The target is a putative Se/S carrier protein-like domain-containing protein from Clostridiaceae, possibly a single domain of it: MKNMPEEESYYIAVFESKNHALQTYQHLEGLNLQQFQIIATPCKIKAGCSYSIRFDALEDLDVLIRETKRVHKKIASVYYVERTNRIRSFKKIKII

The starting binder is a nanobody (VHH): EVQLVESGGGLVQAGGSLRLSCVASGITDPFKLAAWYRQPPGNERDWVATIKGSSTRYADSVKGRFTVSRDNAKNTLYLQMNSLEPEDTATYYCWDVLKGIWGQGTLVTVSS

Numbering runs sequentially along each chain, without an antibody scheme. The target's site combines hydrophobic and aromatic residues, including Y11, L58, Y80, I93, I95 and I96, with acidic E59, D62 and E82 and basic K91, K92 and K94. The binder meets it with all three CDR loops and part of its framework. All structures and binding effects here are computed rather than measured. Each trial changes the running best, initially the starting binder.

Trial 1. Is S55R predicted to give the target a stronger partner than the running best?

Prediction: No, an equivalent one. Neither serine nor arginine at this CDR2 position keeps in contact with the target, and the change is dropped.

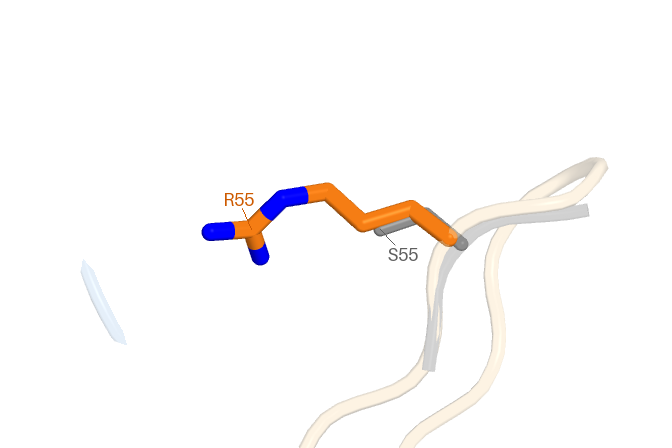
S55R, with the old side chain gray and the new one orange; target residues, blue in other close-ups, are too distant to appear. In every panel, a dashed line is a polar contact in that particular model; the text follows the consensus of the predictions, so the two can differ.

Trial 2. True or false: the variant with L33Y and L98V would outperform the running best in modelled binding.

Prediction: False, it would fall far behind. The binder's L33 in CDR1 and L98 in CDR3 both rest against target Y80, and L98 also meets target K91. The variant cannot be placed reliably, and neither change can be blamed alone.

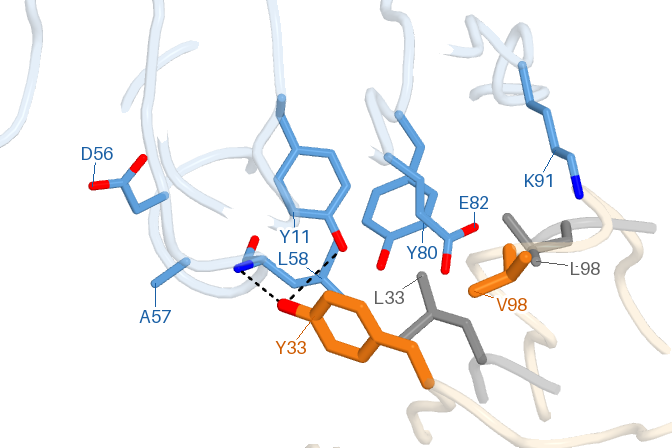
L33Y and L98V near target Y11, L58, Y80 and K91.

Trial 3. True or false: with W95G and G100V, the binder is no longer expected to bind as well as the running best.

Prediction: False; it binds better, and both CDR3 changes are carried forward. Glycine gives up the tryptophan's contact with target L58, while valine lies against target K94, previously only grazed. In the binder's framework, Y37 and W102 gain contact with target I95, and Y93 with target I96. Removing the bulky ring may let the framework settle closer, though this trial does not separate the changes.

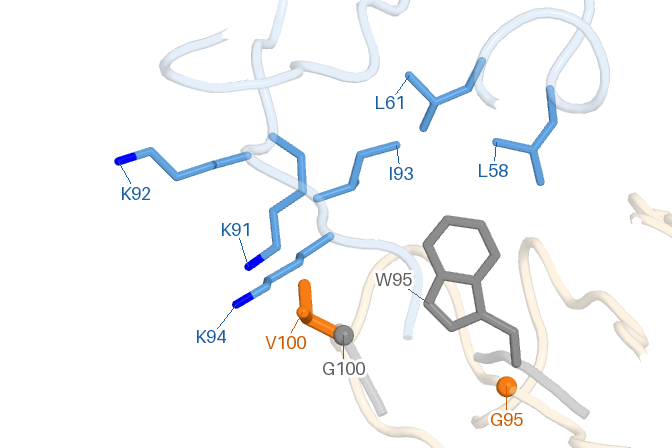
W95G and G100V beside target L58, I93 and K94.

Trial 4. Is L33R together with L98F deleterious to predicted binding?

Prediction: Yes, severely. In the running best, both leucines touch target Y80, and binder L33 also reaches target Y11. A charge or a rigid ring may fit poorly here, but no dependable arrangement emerges to show which.

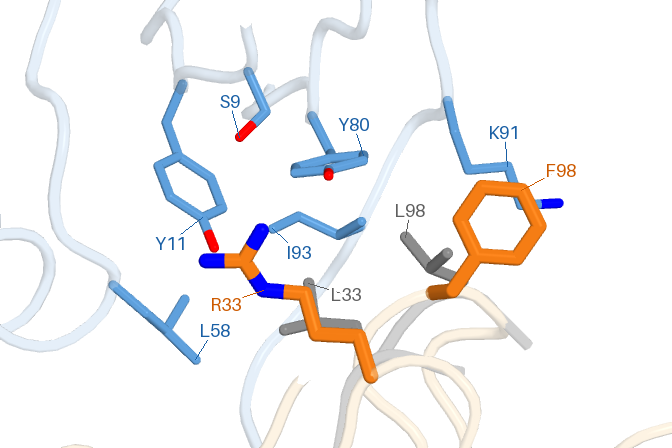
L33R and L98F, overlaid on the earlier pose, near target Y11, Y80 and K91.

Trial 5. Does L98Y leave modelled binding better or worse than in the running best?

Prediction: Far worse. Leucine lies against target Y80, whereas the tyrosine variant finds no convincing position. This change suffices by itself, suggesting that the spot cannot accommodate a large ring with a polar tip.

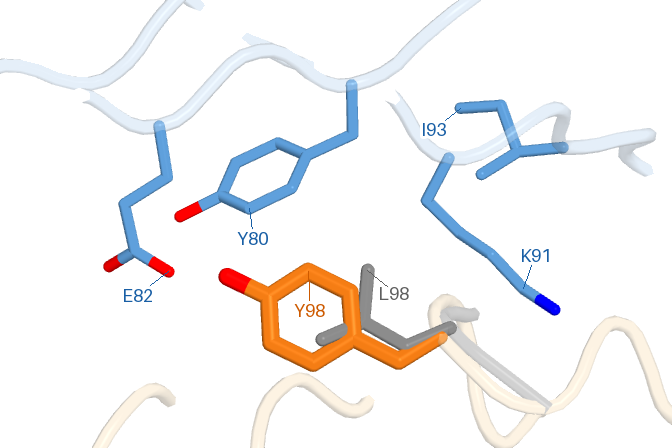
L98Y, overlaid on the earlier pose, near target Y80, E82, K91 and I93.

Trial 6. Are L33F and V97I expected to give the target a stronger partner than the running best?

Prediction: No, a much weaker one. Binder L33 contacts target Y11 and Y80, and binder V97 contacts target I93. Both replacements stay hydrophobic but add bulk, so crowding is plausible, although the variant's placement is too uncertain to tell.

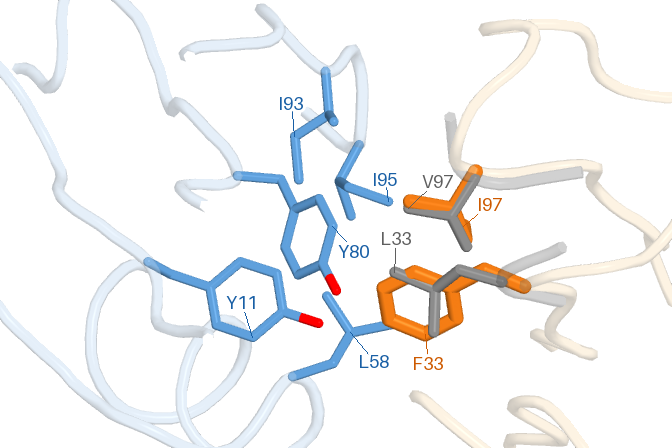
L33F and V97I among target Y11, L58, Y80 and I93.

Trial 7. True or false: the V100G variant would outperform the running best in computed binding.

Prediction: False, the two would roughly tie, and V100 stays. Valine's contact with target K94 dwindles to a graze with glycine, at little apparent cost. This reversal points to W95G as the main source of the gain in trial 3.

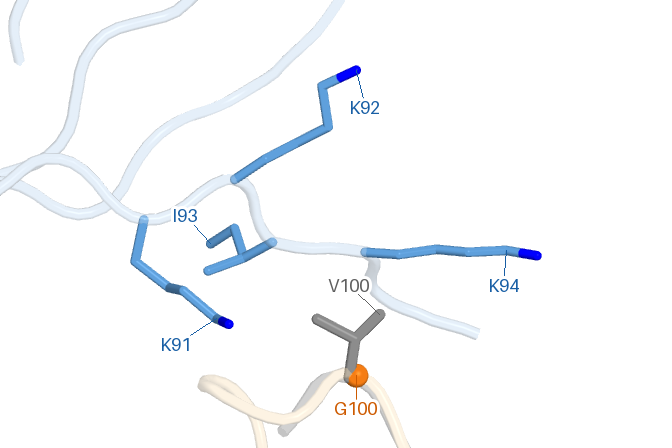
V100G beside target K91, K92, I93 and K94.

Trial 8. Is T50G deleterious to predicted binding?

Prediction: Yes, strongly. Binder T50, in CDR2, only brushes target L58, yet the glycine variant has no reliable placement. The contacts do not explain so large a loss; threonine may support the binder's local shape in a way that flexible glycine cannot.

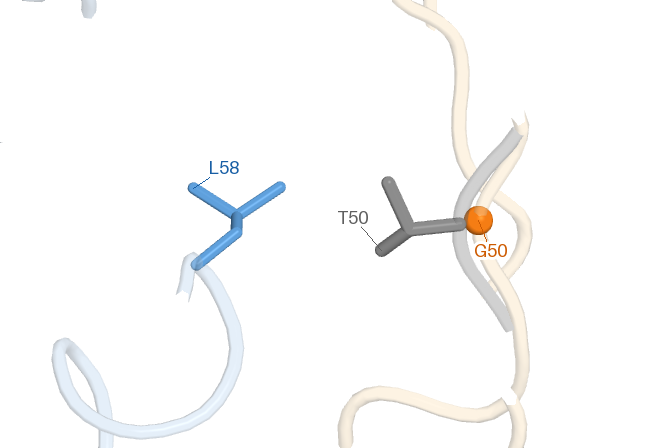
T50G, overlaid on the earlier pose, near target L58.

Trial 9. Does L98I leave expected binding better or worse than in the running best?

Prediction: Neither; it looks about equal, so L98 remains. Isoleucine sits against target Y80 as leucine does. Matching size and aliphatic character seem to be enough, despite the different branching.

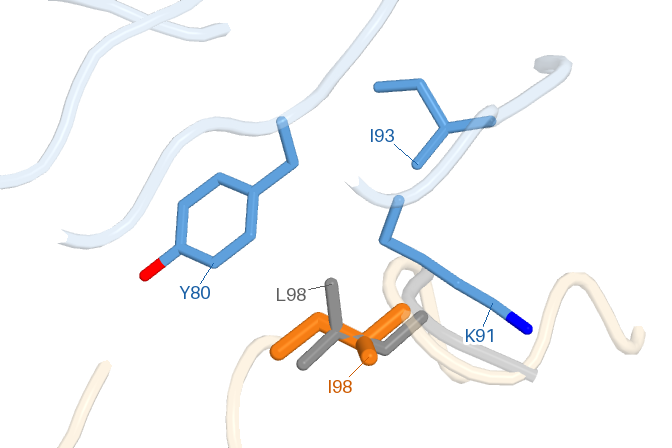
L98I beside target Y80, K91 and I93.

Trial 10. Do L33F and L98Y give the target a stronger predicted partner than the running best?

Prediction: No, a far weaker one. Rings replace both binder leucines at target Y80, and no trustworthy complex results. L98Y is already damaging alone, so this says little about L33F.

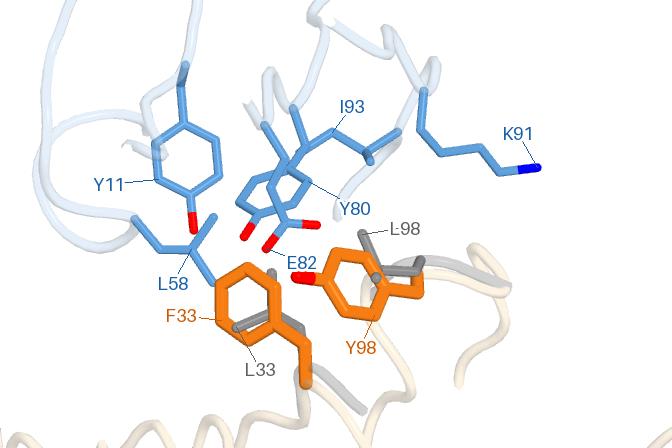
L33F and L98Y, overlaid on the earlier pose, near target Y11, Y80 and K91.

Trial 11. True or false: with K52R, modelled binding falls short of the running best.

Prediction: True, by a wide margin. Binder K52 in CDR2 hydrogen-bonds to target S9 and Y80 and forms a salt bridge with target E82. Arginine keeps the charge, but the binder's placement becomes uncertain. Its broad, flat tip may not fit where lysine's compact amino group serves these partners.

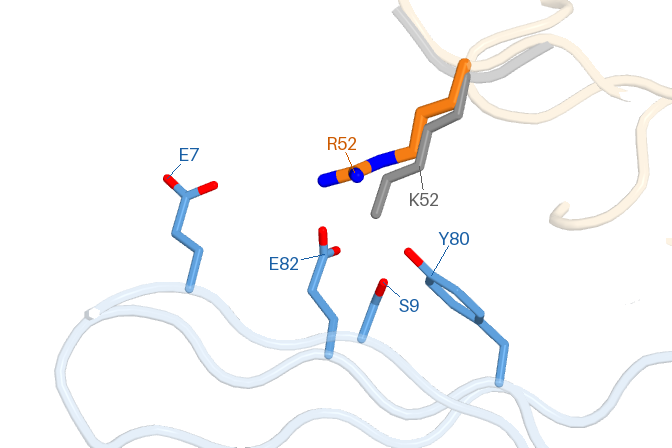
K52R, overlaid on the earlier pose, near target E7, S9, Y80 and E82.

Trial 12. Is V97A deleterious to computed binding?

Prediction: Yes, deleterious. Valine presses against target I93, whereas alanine merely skims target K92, I93 and K94. Binder K52 now leans on target Y80 but loses its hydrogen bond there and its salt bridge to target E82, while binder L98 gains contact with target K91. The smaller side chain apparently lets the interface shift.

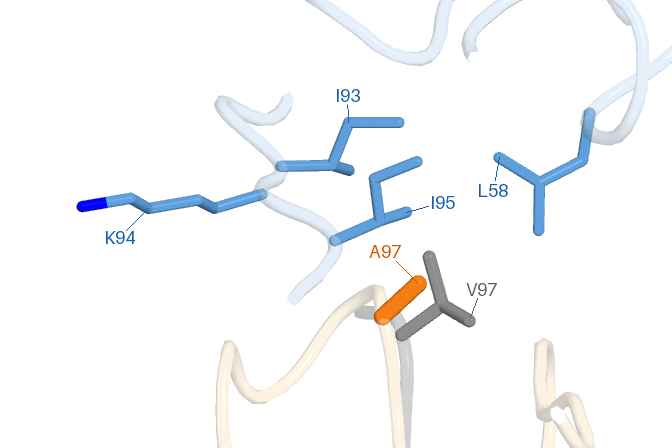
V97A near target L58, I93, K94 and I95.

Trial 13. Does V100S leave predicted binding better or worse than in the running best?

Prediction: Better, and serine joins G95 in the new running best. It keeps valine's contact with target K94 and adds a hydrogen bond to that residue's backbone. Neither valine nor glycine makes this bond, which probably explains the gain.

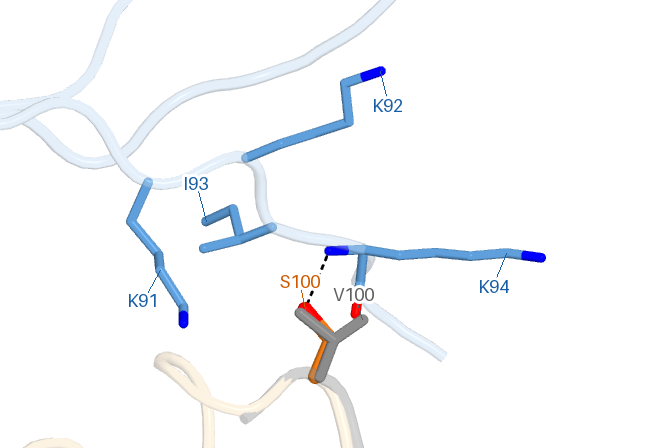
V100S beside target K91, K92, I93 and K94.

Trial 14. Are L33Y and L98M predicted to give the target a stronger partner than the running best?

Prediction: No, a much weaker one. Both positions keep touching target Y80. Tyrosine adds packing and a hydrogen bond with target Y11, and methionine reaches target K91, but binder V97 loses target I93. The local additions may come at the expense of the wider fit.

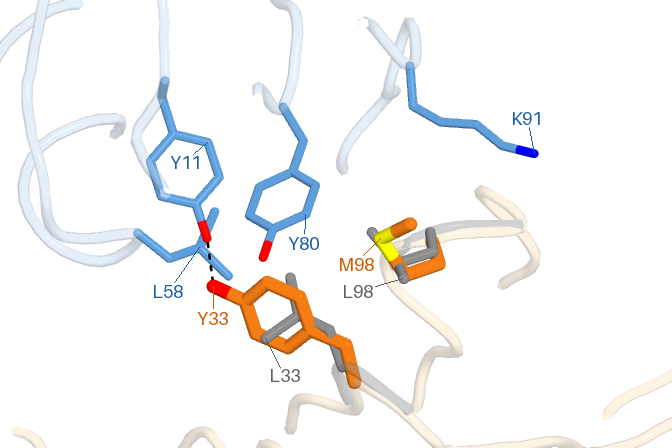
L33Y and L98M among target Y11, L58, Y80 and K91.

Trial 15. True or false: the R57K variant would outperform the running best in modelled binding.

Prediction: False, they would be about level, and R57 is retained. Either side chain at this CDR2 position forms a salt bridge with target E59, and lysine also lies against it. Positive charge seems to matter more here than shape.

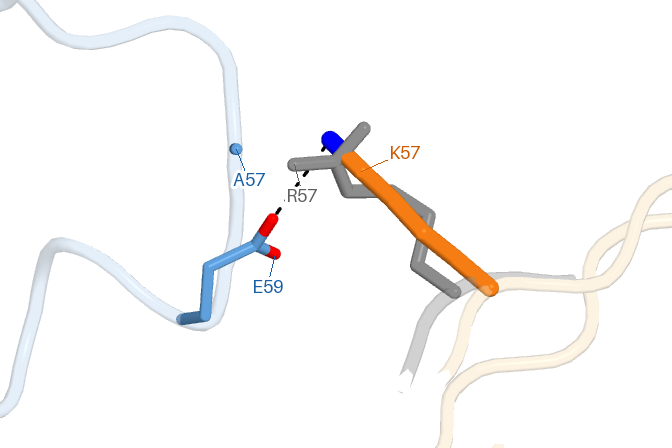
R57K beside target A57 and E59.

Trial 16. Is L33R alone deleterious to expected binding?

Prediction: Yes, very much so. Arginine preserves the contact with target Y80 and adds hydrogen bonds to target S9 and Y11. However, binder K52 loses its bonds to target Y80 and E82, and binder V97 leaves target I93. A second long, positive side chain may displace the lysine.

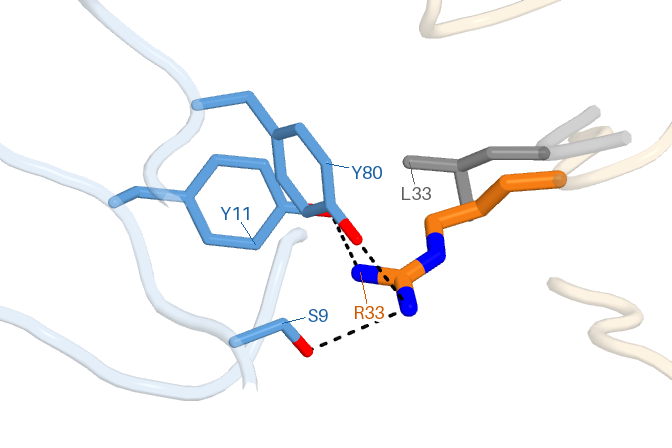
L33R near target S9, Y11 and Y80.

Trial 17. Do R57K and S100M leave computed binding better or worse than in the running best?

Prediction: Worse. Lysine again touches target E59 and keeps the salt bridge. Methionine meets target K92 and I93, giving up serine's packing and hydrogen bond with target K94. Since R57K alone is neutral, S100M is the likely cause.

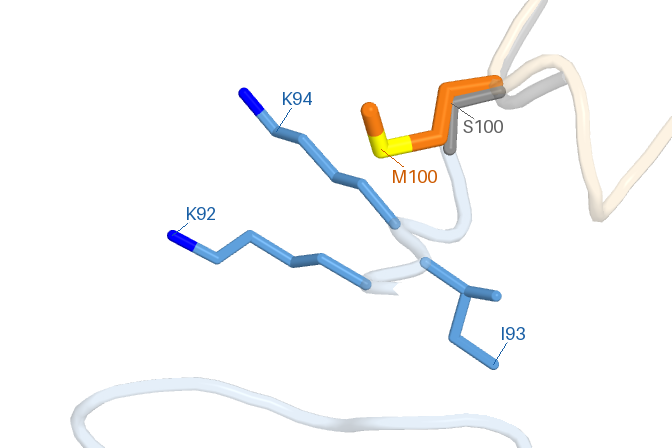
S100M beside target K92, I93 and K94.

Trial 18. Is V97F expected to give the target a stronger partner than the running best?

Prediction: No, a far weaker one. Phenylalanine retains target I93 and reaches target L58, as binder L33 and T50 now do; L33 also gains target Y11. But binder Y37 loses target I95, and binder K52 loses its bonds to target Y80 and E82. The ring plausibly tilts the binder away from these partners.

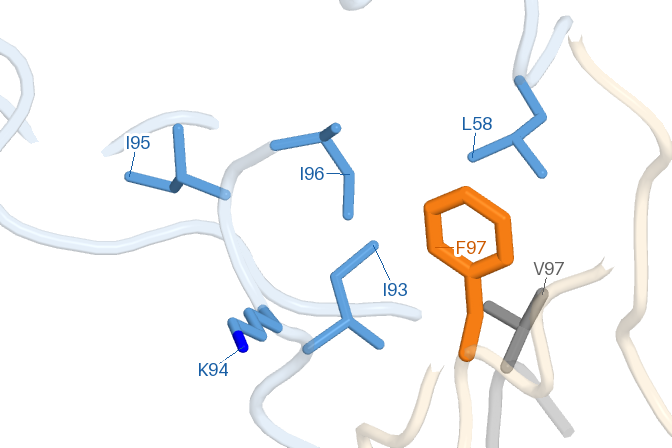
V97F near target L58, I93, I95 and I96.

Trial 19. True or false: the L33S variant would outperform the running best in predicted binding.

Prediction: False, it would trail badly. Serine gives up leucine's contact with target Y80 and scarcely reaches target Y11. Binder K52 loses its salt bridge with target E82, and binder V97 its contact with target I93. Leucine's hydrophobic bulk appears to help seat the surrounding interface.

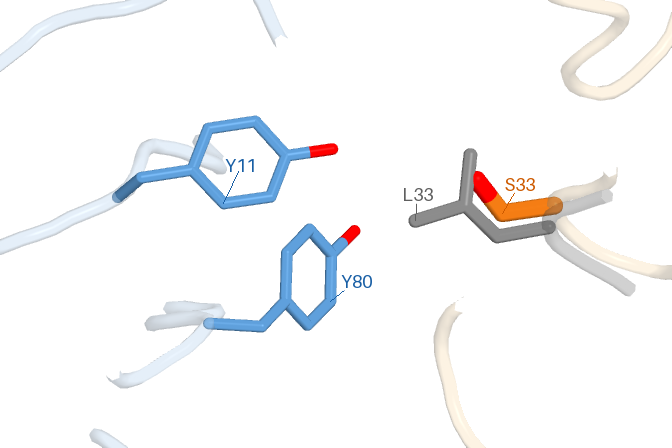
L33S near target Y11 and Y80.

The best design overall carries W95G and G100S relative to the start: EVQLVESGGGLVQAGGSLRLSCVASGITDPFKLAAWYRQPPGNERDWVATIKGSSTRYADSVKGRFTVSRDNAKNTLYLQMNSLEPEDTATYYCGDVLKSIWGQGTLVTVSS

It is predicted to bind far better than the starting binder, with moderate confidence in the modelled interface.

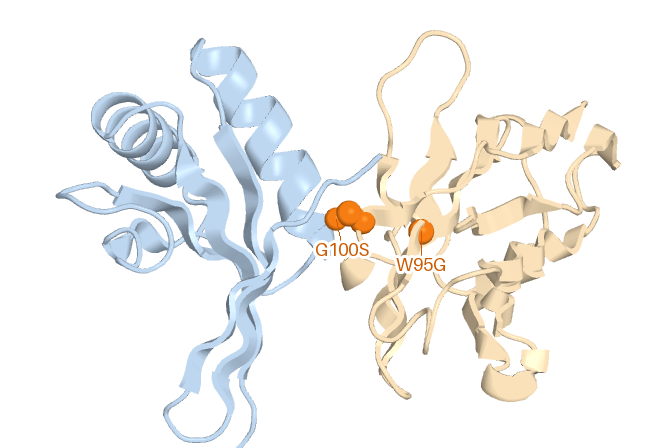
The final complex, with the target pale blue, the binder pale orange and the side chains that differ from the start as orange spheres.

The predictions favor medium-sized aliphatic side chains against target Y80: leucine at binder position 33, and leucine or isoleucine at 98. They favor valine at 97 against target I93, and lysine at 52 for target S9, Y80 and E82. Either arginine or lysine at 57 serves target E59, and serine at 100 bonds to the backbone of target K94. Glycine is preferred to tryptophan at 95, perhaps because it lets the binder's aromatic Y37, Y93 and W102 cover target I95 and I96. Binder R45 and W47 also engage the target around E59, D62 and I96, though no trial tests them.

The predictions argue against arginine or serine at binder position 33, tyrosine at 98, alanine or phenylalanine at 97, arginine at 52, glycine in place of T50, and probably methionine at 100. Rings at 33 are suspect too, but appear only alongside other changes. Above all, they disfavor new contacts bought at the cost of the binder's K52 bonds or its V97 packing.